# Nanobody mutations at the interface with a Eurybiavirus DUF1825 protein

The starting design was a 117-residue nanobody directed at a DUF1825 domain-containing protein from Eurybiavirus. All structures were predicted, and every binding outcome was computed from their interfaces rather than measured.

Target: MKFFQSEVVQQELHQMQELYMDINKMGLMLSLDQKKEQLQKMMRLIEIQQTMYMRVSLSEDPEAKKLVDQVKNAAAMLGMPKEEIGPQFYDKLKENVRKMMKELPE

Starting nanobody: QVQLQESGGGLVQPGGSLRLSCAASGFTISSKAMRWYRQAPGEEREFVAFILWSIGLTNYADSVKGRFTISRDNGKNTLYLQMNSLKPEDTAVYFCVAVDPSGDESWGQGTQVTVSS

Predicted complex (target, then binder):
Amino acid sequence: MKFFQSEVVQQELHQMQELYMDINKMGLMLSLDQKKEQLQKMMRLIEIQQTMYMRVSLSEDPEAKKLVDQVKNAAAMLGMPKEEIGPQFYDKLKENVRKMMKELPE
Amino acid sequence: QVQLQESGGGLVQPGGSLRLSCAASGFTISSKAMRWYRQAPGEEREFVAFILWSIGLTNYADSVKGRFTISRDNGKNTLYLQMNSLKPEDTAVYFCVAVDPSGDESWGQGTQVTVSS
């Protein structure tokens, strides 16, 4: 289908998976540099999820509906409730990540 | 086995405060996403708050934002929900939920919160 054949969509799916795996590999006791790295990866992951959510939600392609569930499931694997997912939800999360970044010592 | 035990519920007047606790066993609480949900009689479960990942990213339902605070104490392996400025609409059974990386949810038994004048 045209939606799934988009090179941009395939690259973002791959980036989402890599970021999720990278975040899950990080331990519980993080150095300051590792905390900064985790927050940067979280921000990028949230941005990709928000973009993918919008693309999937606006598509009329029937195959995109299957991907809506995959995008929501990916967010749920981060611990996000599927029922809360939307563009405003992602904007709130990004704001919270930026706030945590500002609170880290330099 | 993941086990969650809520406590701290009770009867409180409007404007009052309560702190709920959720003691976790079988896992390290900072290694999972943790959530609070609530359910009023005759209603579906409603999202309240979550705290994610080892660094502790938080978010709240609009109905509780600014009044409730989710937190955890890794030394006690315990999740908390501080509830301030309580309203009758906050009356519900409150559930602690742990979410593993596969997305599977483990639920506590719940603790009753009643806000009544």

Numbering is sequential along each chain and follows no antibody scheme. The nanobody's CDR2 lay across a largely hydrophobic surface that included target Ile23, Leu39, Met42 and Leu93. CDR1 met the target loop around Gly79, while framework Tyr37 hydrogen-bonded to target Glu83 and framework Asp62 formed a salt bridge with target Lys92.

Each design was compared with the baseline, the best design up to that point. Mutations always refer to the nanobody.

## 1. R35F and V99T

Arg35 in CDR1 hydrogen-bonded to the target's Gly79 backbone and packed against its Pro81; Val99 in CDR3 grazed target Ala76. The design was predicted to bind worse and had no reliable pose. Phenylalanine cannot supply arginine's hydrogen bond, which may have contributed.

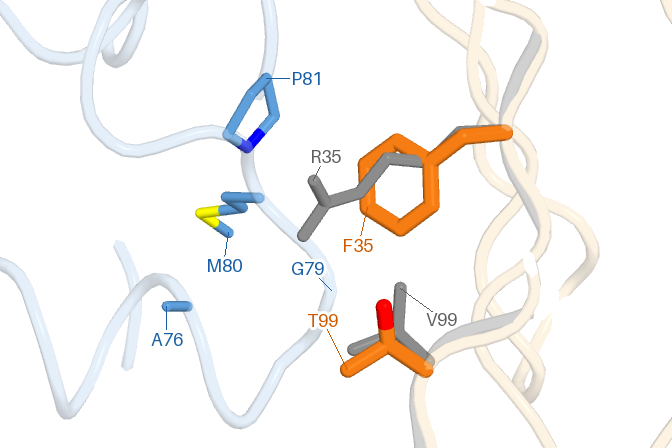
R35F and V99T overlaid on the baseline pose near target Ala76, Gly79 and Pro81, with old side chains gray, new ones orange and target residues blue. The close-ups each come from a single predicted structure, whose polar contacts are dashed; only those that persist from model to model count as bonds in the text.

## 2. A33W and R35S

Both mutations faced target Gly79, which CDR1's Ala33 packed against and Arg35 hydrogen-bonded. Predicted binding was worse, and the placement was uncertain. Tryptophan may have crowded the loop, while serine was probably too short to reach it.

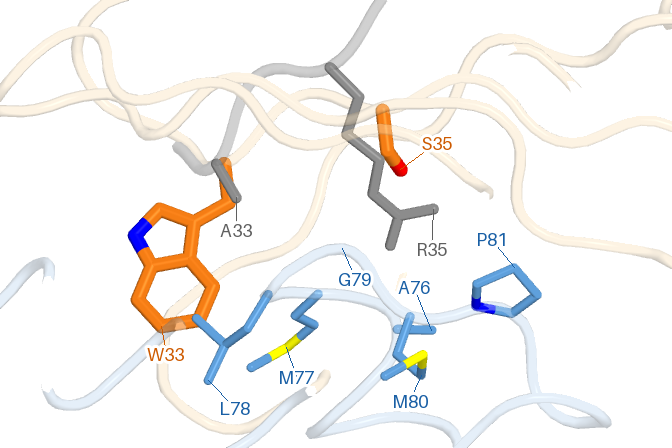
A33W and R35S beside target Gly79, Met80 and Pro81.

## 3. R35I and F50V

Arg35 shared target Pro81 with CDR2's Phe50, which also covered target Met80, Phe89 and Leu93. This pair was predicted to bind worse, without a dependable complex. The branched replacements offered neither a side-chain hydrogen bond nor a broad aromatic face.

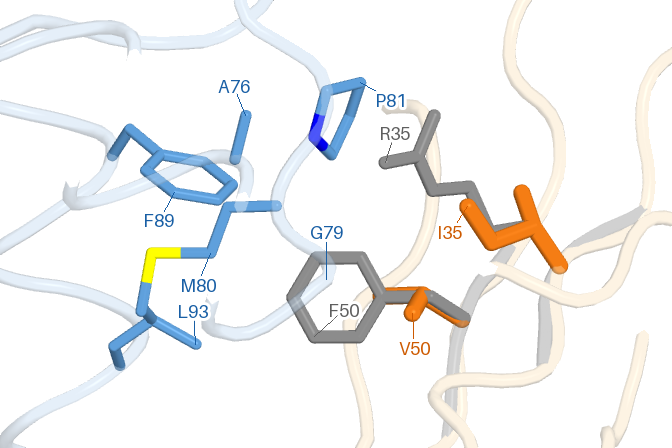
R35I and F50V overlaid on the baseline pose near target Pro81, Phe89 and Leu93.

## 4. A33Y and W53M

Ala33 rested on target Gly79, and Trp53 in CDR2 on target Ile23 and Leu78. The variant was predicted to bind worse and could not be placed confidently. Added bulk beside the loop or loss of the rigid indole ring could explain this.

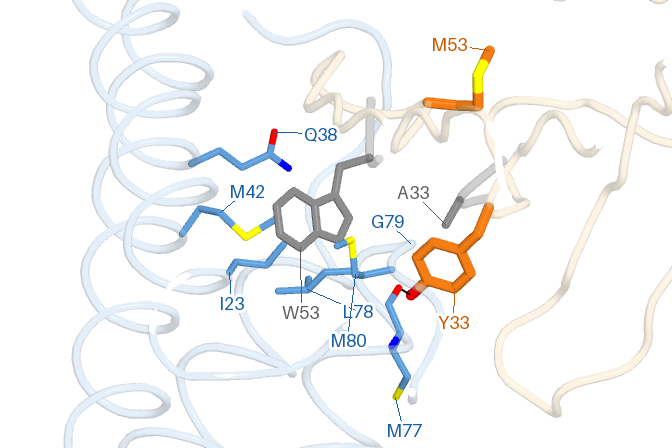
A33Y and W53M near target Ile23, Leu78 and Gly79.

## 5. R35I and S54F

The Arg35 bond to target Gly79 was removed, and CDR2's Ser54, which touched target Leu28, was enlarged. The prediction was for worse binding, with no trustworthy pose. Phenylalanine evidently did not rescue R35I, although its own effect was unresolved.

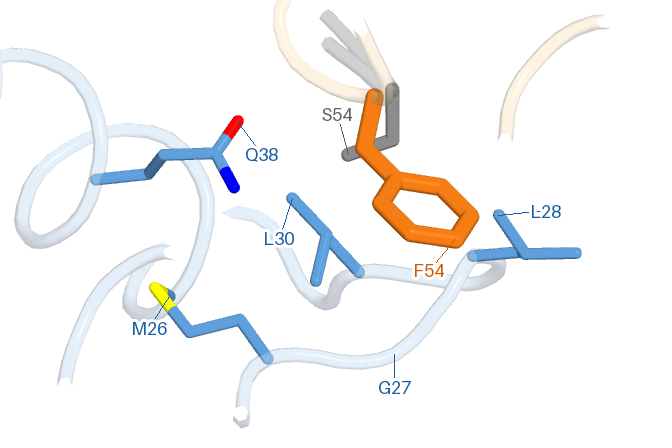
S54F overlaid on the baseline pose near target Met26, Leu28 and Leu30.

## 6. I55L and P101R

Ile55 in CDR2 packed against target Leu39 and Met42; Pro101 in CDR3 only brushed target Tyr20, Asn24 and Met77. The design was predicted to bind better and became the baseline.

Leu55 kept the earlier contacts and added target Gln38. Arg101 hydrogen-bonded to the target's Asn24 backbone, and Trp53 to its Leu78 backbone. Leucine's different branching may have fitted the helix better, but either mutation could have produced the gain.

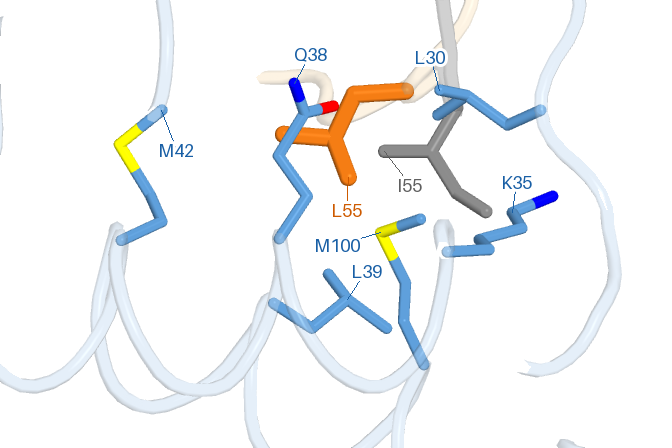
I55L against target Gln38, Leu39 and Met42.

## 7. L55Q and N59V

Leu55 lay on target Gln38, Leu39 and Met42, and CDR2's Asn59 on target Phe89 and Leu93. Together the mutations were predicted to bind worse.

Val59 retained its neighbors. Gln55 hydrogen-bonded to target Gln38 and the Lys35 backbone but left Met42, while nanobody Leu52 lost target Met80. The new polar bonds apparently did not repay the lost hydrophobic packing.

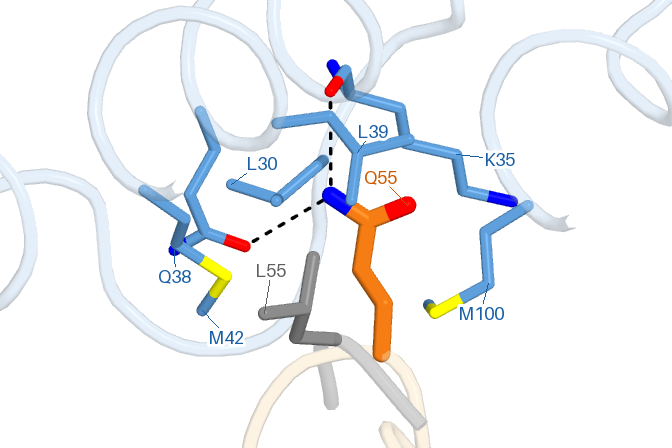
L55Q among target Lys35, Gln38, Leu39 and Met42.

## 8. S54A and N59M

Ser54 touched target Leu28 and hydrogen-bonded to its backbone; Asn59 met target Phe89 and Leu93. Predicted binding was better, so both mutations were carried forward.

Ala54 packed against target Leu28 and Leu30, Met59 additionally reached target Lys92, and Arg101 settled against target Asn24. Wider nonpolar contact may have outweighed the loss of the serine's hydrogen bond and of the bond from Trp53 to target Leu78.

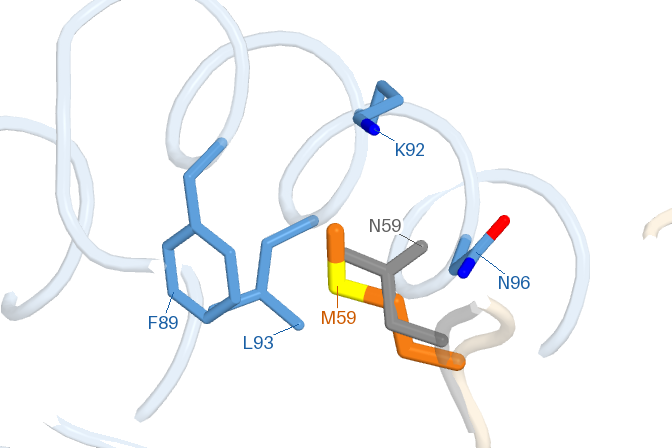
N59M beside target Phe89, Lys92 and Leu93.

## 9. W53V and T58Q

Trp53 now contacted target Ile23, Met26, Met42 and Leu78, while CDR2's Thr58 bonded through its backbone to target Asn96. The design was predicted to bind far worse and lacked a credible pose. Since glutamine could in principle keep a backbone bond, shrinking the tryptophan was the likelier cause.

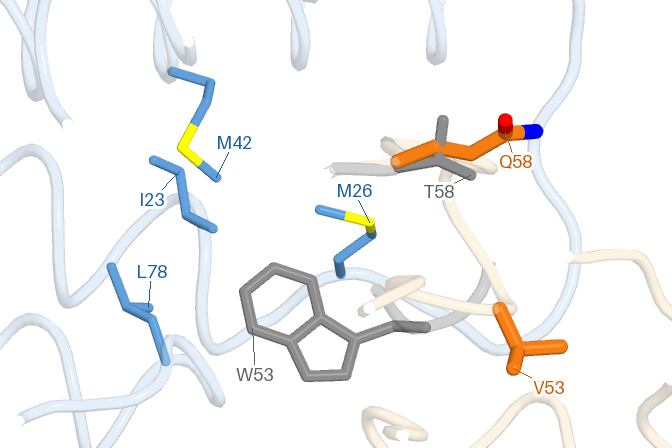
W53V and T58Q overlaid on the baseline pose, with target Ile23, Met26, Met42 and Leu78.

## 10. F50I and M59A

Phe50 covered target Met80, Pro81 and Phe89, next to Met59 on target Phe89, Lys92 and Leu93. Far worse binding was predicted, with no secure placement. Trimming both side chains probably left the patch around Phe89 poorly filled.

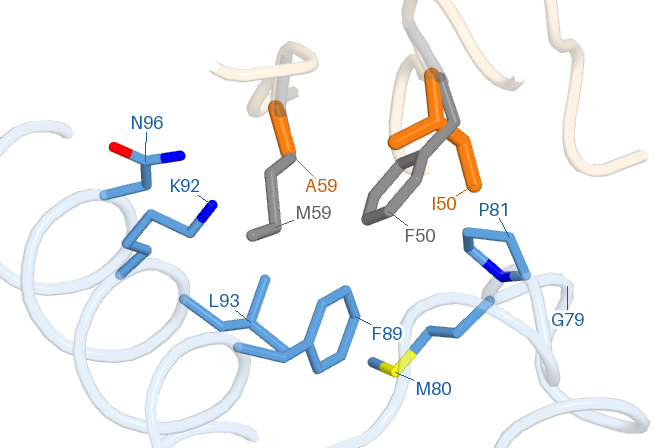
F50I and M59A overlaid on the baseline pose near target Pro81, Phe89 and Leu93.

## 11. M59N and R101G

Met59 packed against target Phe89, Lys92 and Leu93; Arg101 touched target Asn24 and Met26 and hydrogen-bonded to their backbones. The design was predicted to bind far better and replaced the baseline.

The restored Asn59 packed on target Leu93 and hydrogen-bonded to Asn96, while Gly101 only skimmed target Met77. Trp53 left target Met26 and gained Tyr20, Leu45 and Ile46; Arg35 and Phe50 lost contacts with target Met80. Removing the arginine may have let the tryptophan sit deeper among the helices, although neither mutation was tested alone.

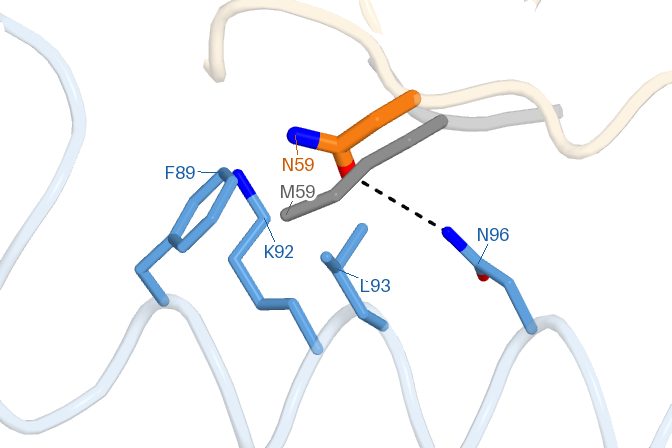
M59N near target Leu93 and Asn96.

## 12. L55N and G56M

Leu55 sat on target Leu39 and Met42, and its neighbor Gly56 lightly touched target Met100. The pair was predicted to bind far worse, leaving the pose uncertain. Like glutamine earlier, asparagine put a polar amide on a hydrophobic patch; replacing glycine may also have strained the CDR2 turn.

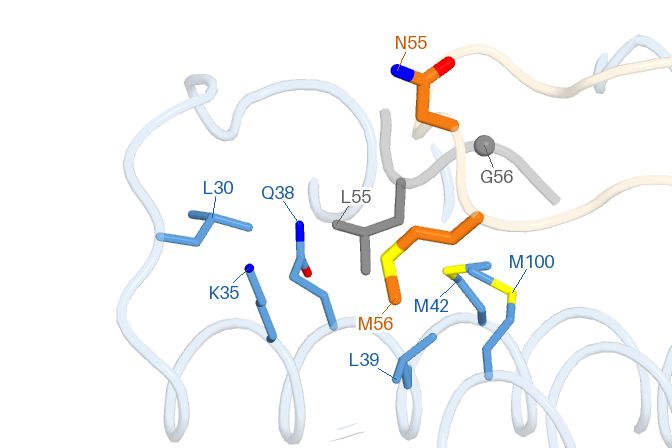
L55N and G56M overlaid on the baseline pose near target Leu39, Met42 and Met100.

## 13. A33D and L52V

Ala33 packed against target Gly79, while CDR2's Leu52 now only grazed target Leu78 and Gly79. Predicted binding was far worse, and no reliable complex emerged. Burying aspartate's charge against the loop backbone could have been costly.

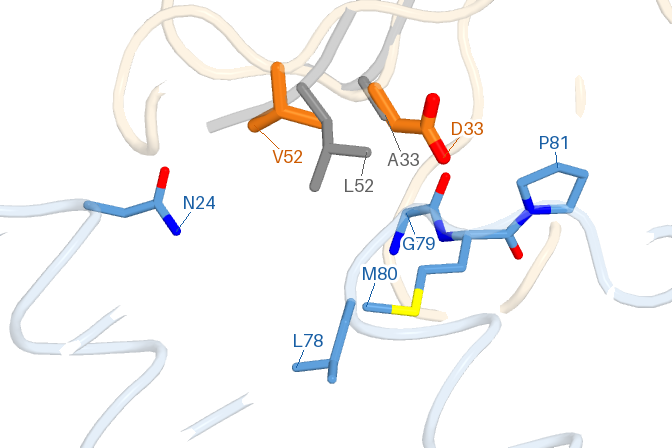
A33D and L52V overlaid on the baseline pose near target Leu78 and Gly79.

## 14. A33V and L52G

The same residues beside target Gly79 were changed, this time to valine and glycine. The variant was predicted to bind far worse and had no dependable pose. Even valine may have been too large at position 33, or Leu52 may have supported CDR2 despite its slight target contact.

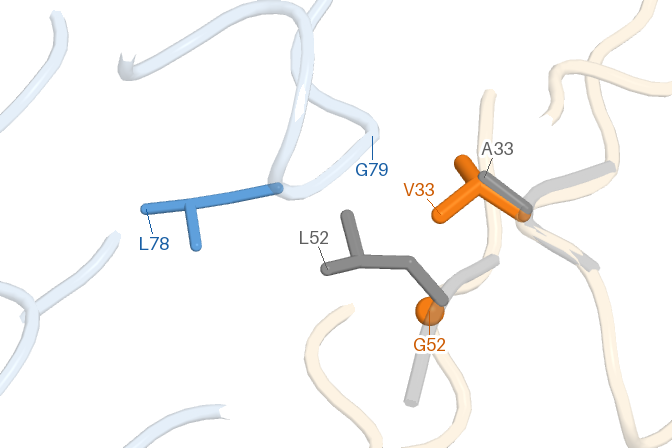
A33V and L52G overlaid on the baseline pose beside target Leu78 and Gly79.

## 15. R35K and L55P

Arg35 bonded to target Gly79, and Leu55 packed on target Leu39 and Met42. The prediction was for far worse binding, without a confident placement. Lysine kept the charge but lacked arginine's flat hydrogen-bonding group, and proline could have distorted CDR2.

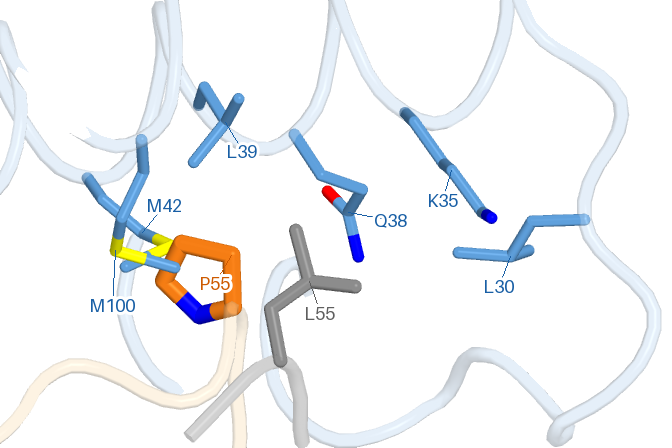
L55P overlaid on the baseline pose near target Leu39 and Met42.

## 16. A54V and S102I

Ala54 made only glancing contact with target Ile23, Asn24 and Met26, as did CDR3's Ser102 with target Met77. This design was predicted to bind far worse.

Val54 packed against target Gly27, while Ile102 remained peripheral. Trp53 lost target Leu45, Ile46 and Met80, though it gained packing on Leu78 and Leu55 regained target Gln38. Extra bulk at position 54 may have levered the tryptophan out of its deeper seat.

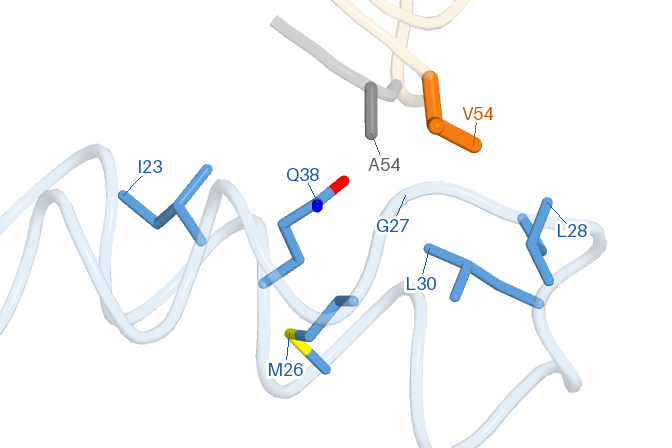
A54V near target Ile23, Met26 and Gly27.

## 17. R35V and L57S

Arg35 engaged target Gly79 and Pro81, and CDR2's Leu57 lay against target Met42, Asn96 and Val97. Far worse binding was predicted, with no trustworthy pose. Valine removed a hydrogen-bond donor, and serine probably left a hydrophobic gap between the helices.

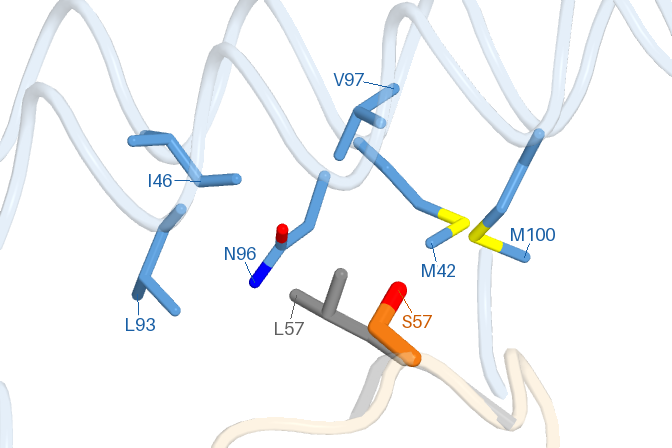
L57S overlaid on the baseline pose near target Met42, Asn96 and Val97.

## 18. R35K and L52G

Arg35 bonded to target Gly79, which Leu52 brushed along with Leu78. The combination was predicted to bind far worse and could not be placed reliably. Both mutations had appeared in other weaker designs, but never alone, so their effects remained entangled.

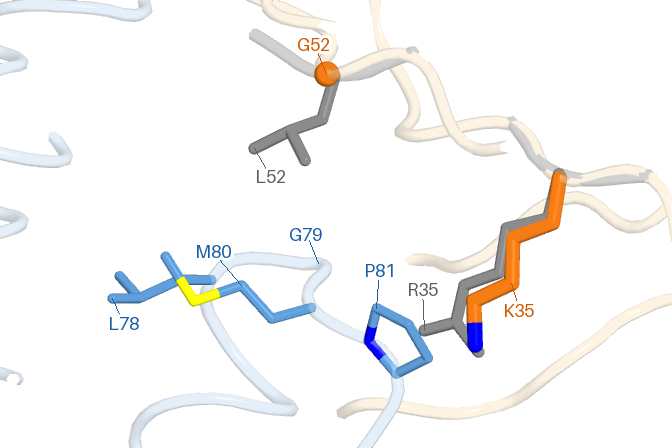
R35K and L52G overlaid on the baseline pose near target Leu78, Gly79 and Pro81.

## 19. W53Y and A54Q

Trp53 packed among target Tyr20, Ile23, Met42, Leu45, Ile46 and Met80 and hydrogen-bonded to the Leu78 backbone; Ala54 skirted target Ile23, Asn24 and Met26. The design was predicted to bind far worse, with an uncertain pose. Tyrosine probably could not reproduce the indole's shape and bonding geometry, and glutamine may have crowded the pocket's rim.

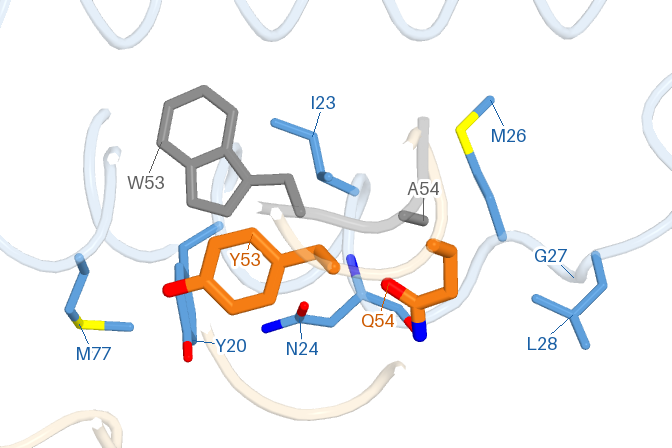
W53Y and A54Q near target Tyr20, Ile23 and Met26.

## The best design and the target's preferences

Design 11 was the best overall, differing from the start by S54A, I55L and P101G. It was predicted to bind far better than the starting nanobody, with a moderately confident interface.

Final nanobody: QVQLQESGGGLVQPGGSLRLSCAASGFTISSKAMRWYRQAPGEEREFVAFILWALGLTNYADSVKGRFTISRDNGKNTLYLQMNSLKPEDTAVYFCVAVDGSGDESWGQGTQVTVSS

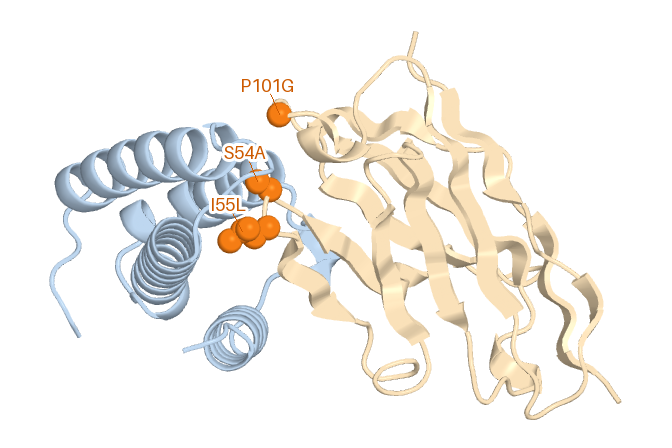
The final complex, with the target pale blue, the nanobody pale orange and side chains that differ from the start as orange spheres.

Because mutations came in pairs, single-position preferences remain inferences. The predictions favored a hydrophobic CDR2: Trp53 deep among target Tyr20, Ile23, Met42, Leu45 and Ile46; Leu55 on target Leu39 and Met42; Leu57 by target Val97; and aromatic Phe50 over target Pro81, Phe89 and Leu93.

Around this core they favored Arg35 bonding to the target's Gly79 backbone, Asn59 and the Thr58 backbone bonding to target Asn96, and small side chains at positions 33, 54 and 101. The framework contacts of Tyr37 with target Glu83, Phe47 with target Pro81 and Glu84, and Asp62 with target Lys92 persisted but were never varied.

The predictions disfavored designs that replaced Arg35 or Trp53, shrank Phe50, Leu52 or Leu57, enlarged Ala33 or Ala54, or put a polar residue or proline at position 55. Extra hydrogen bonds at the rim appeared to count for less than close hydrophobic packing by CDR2.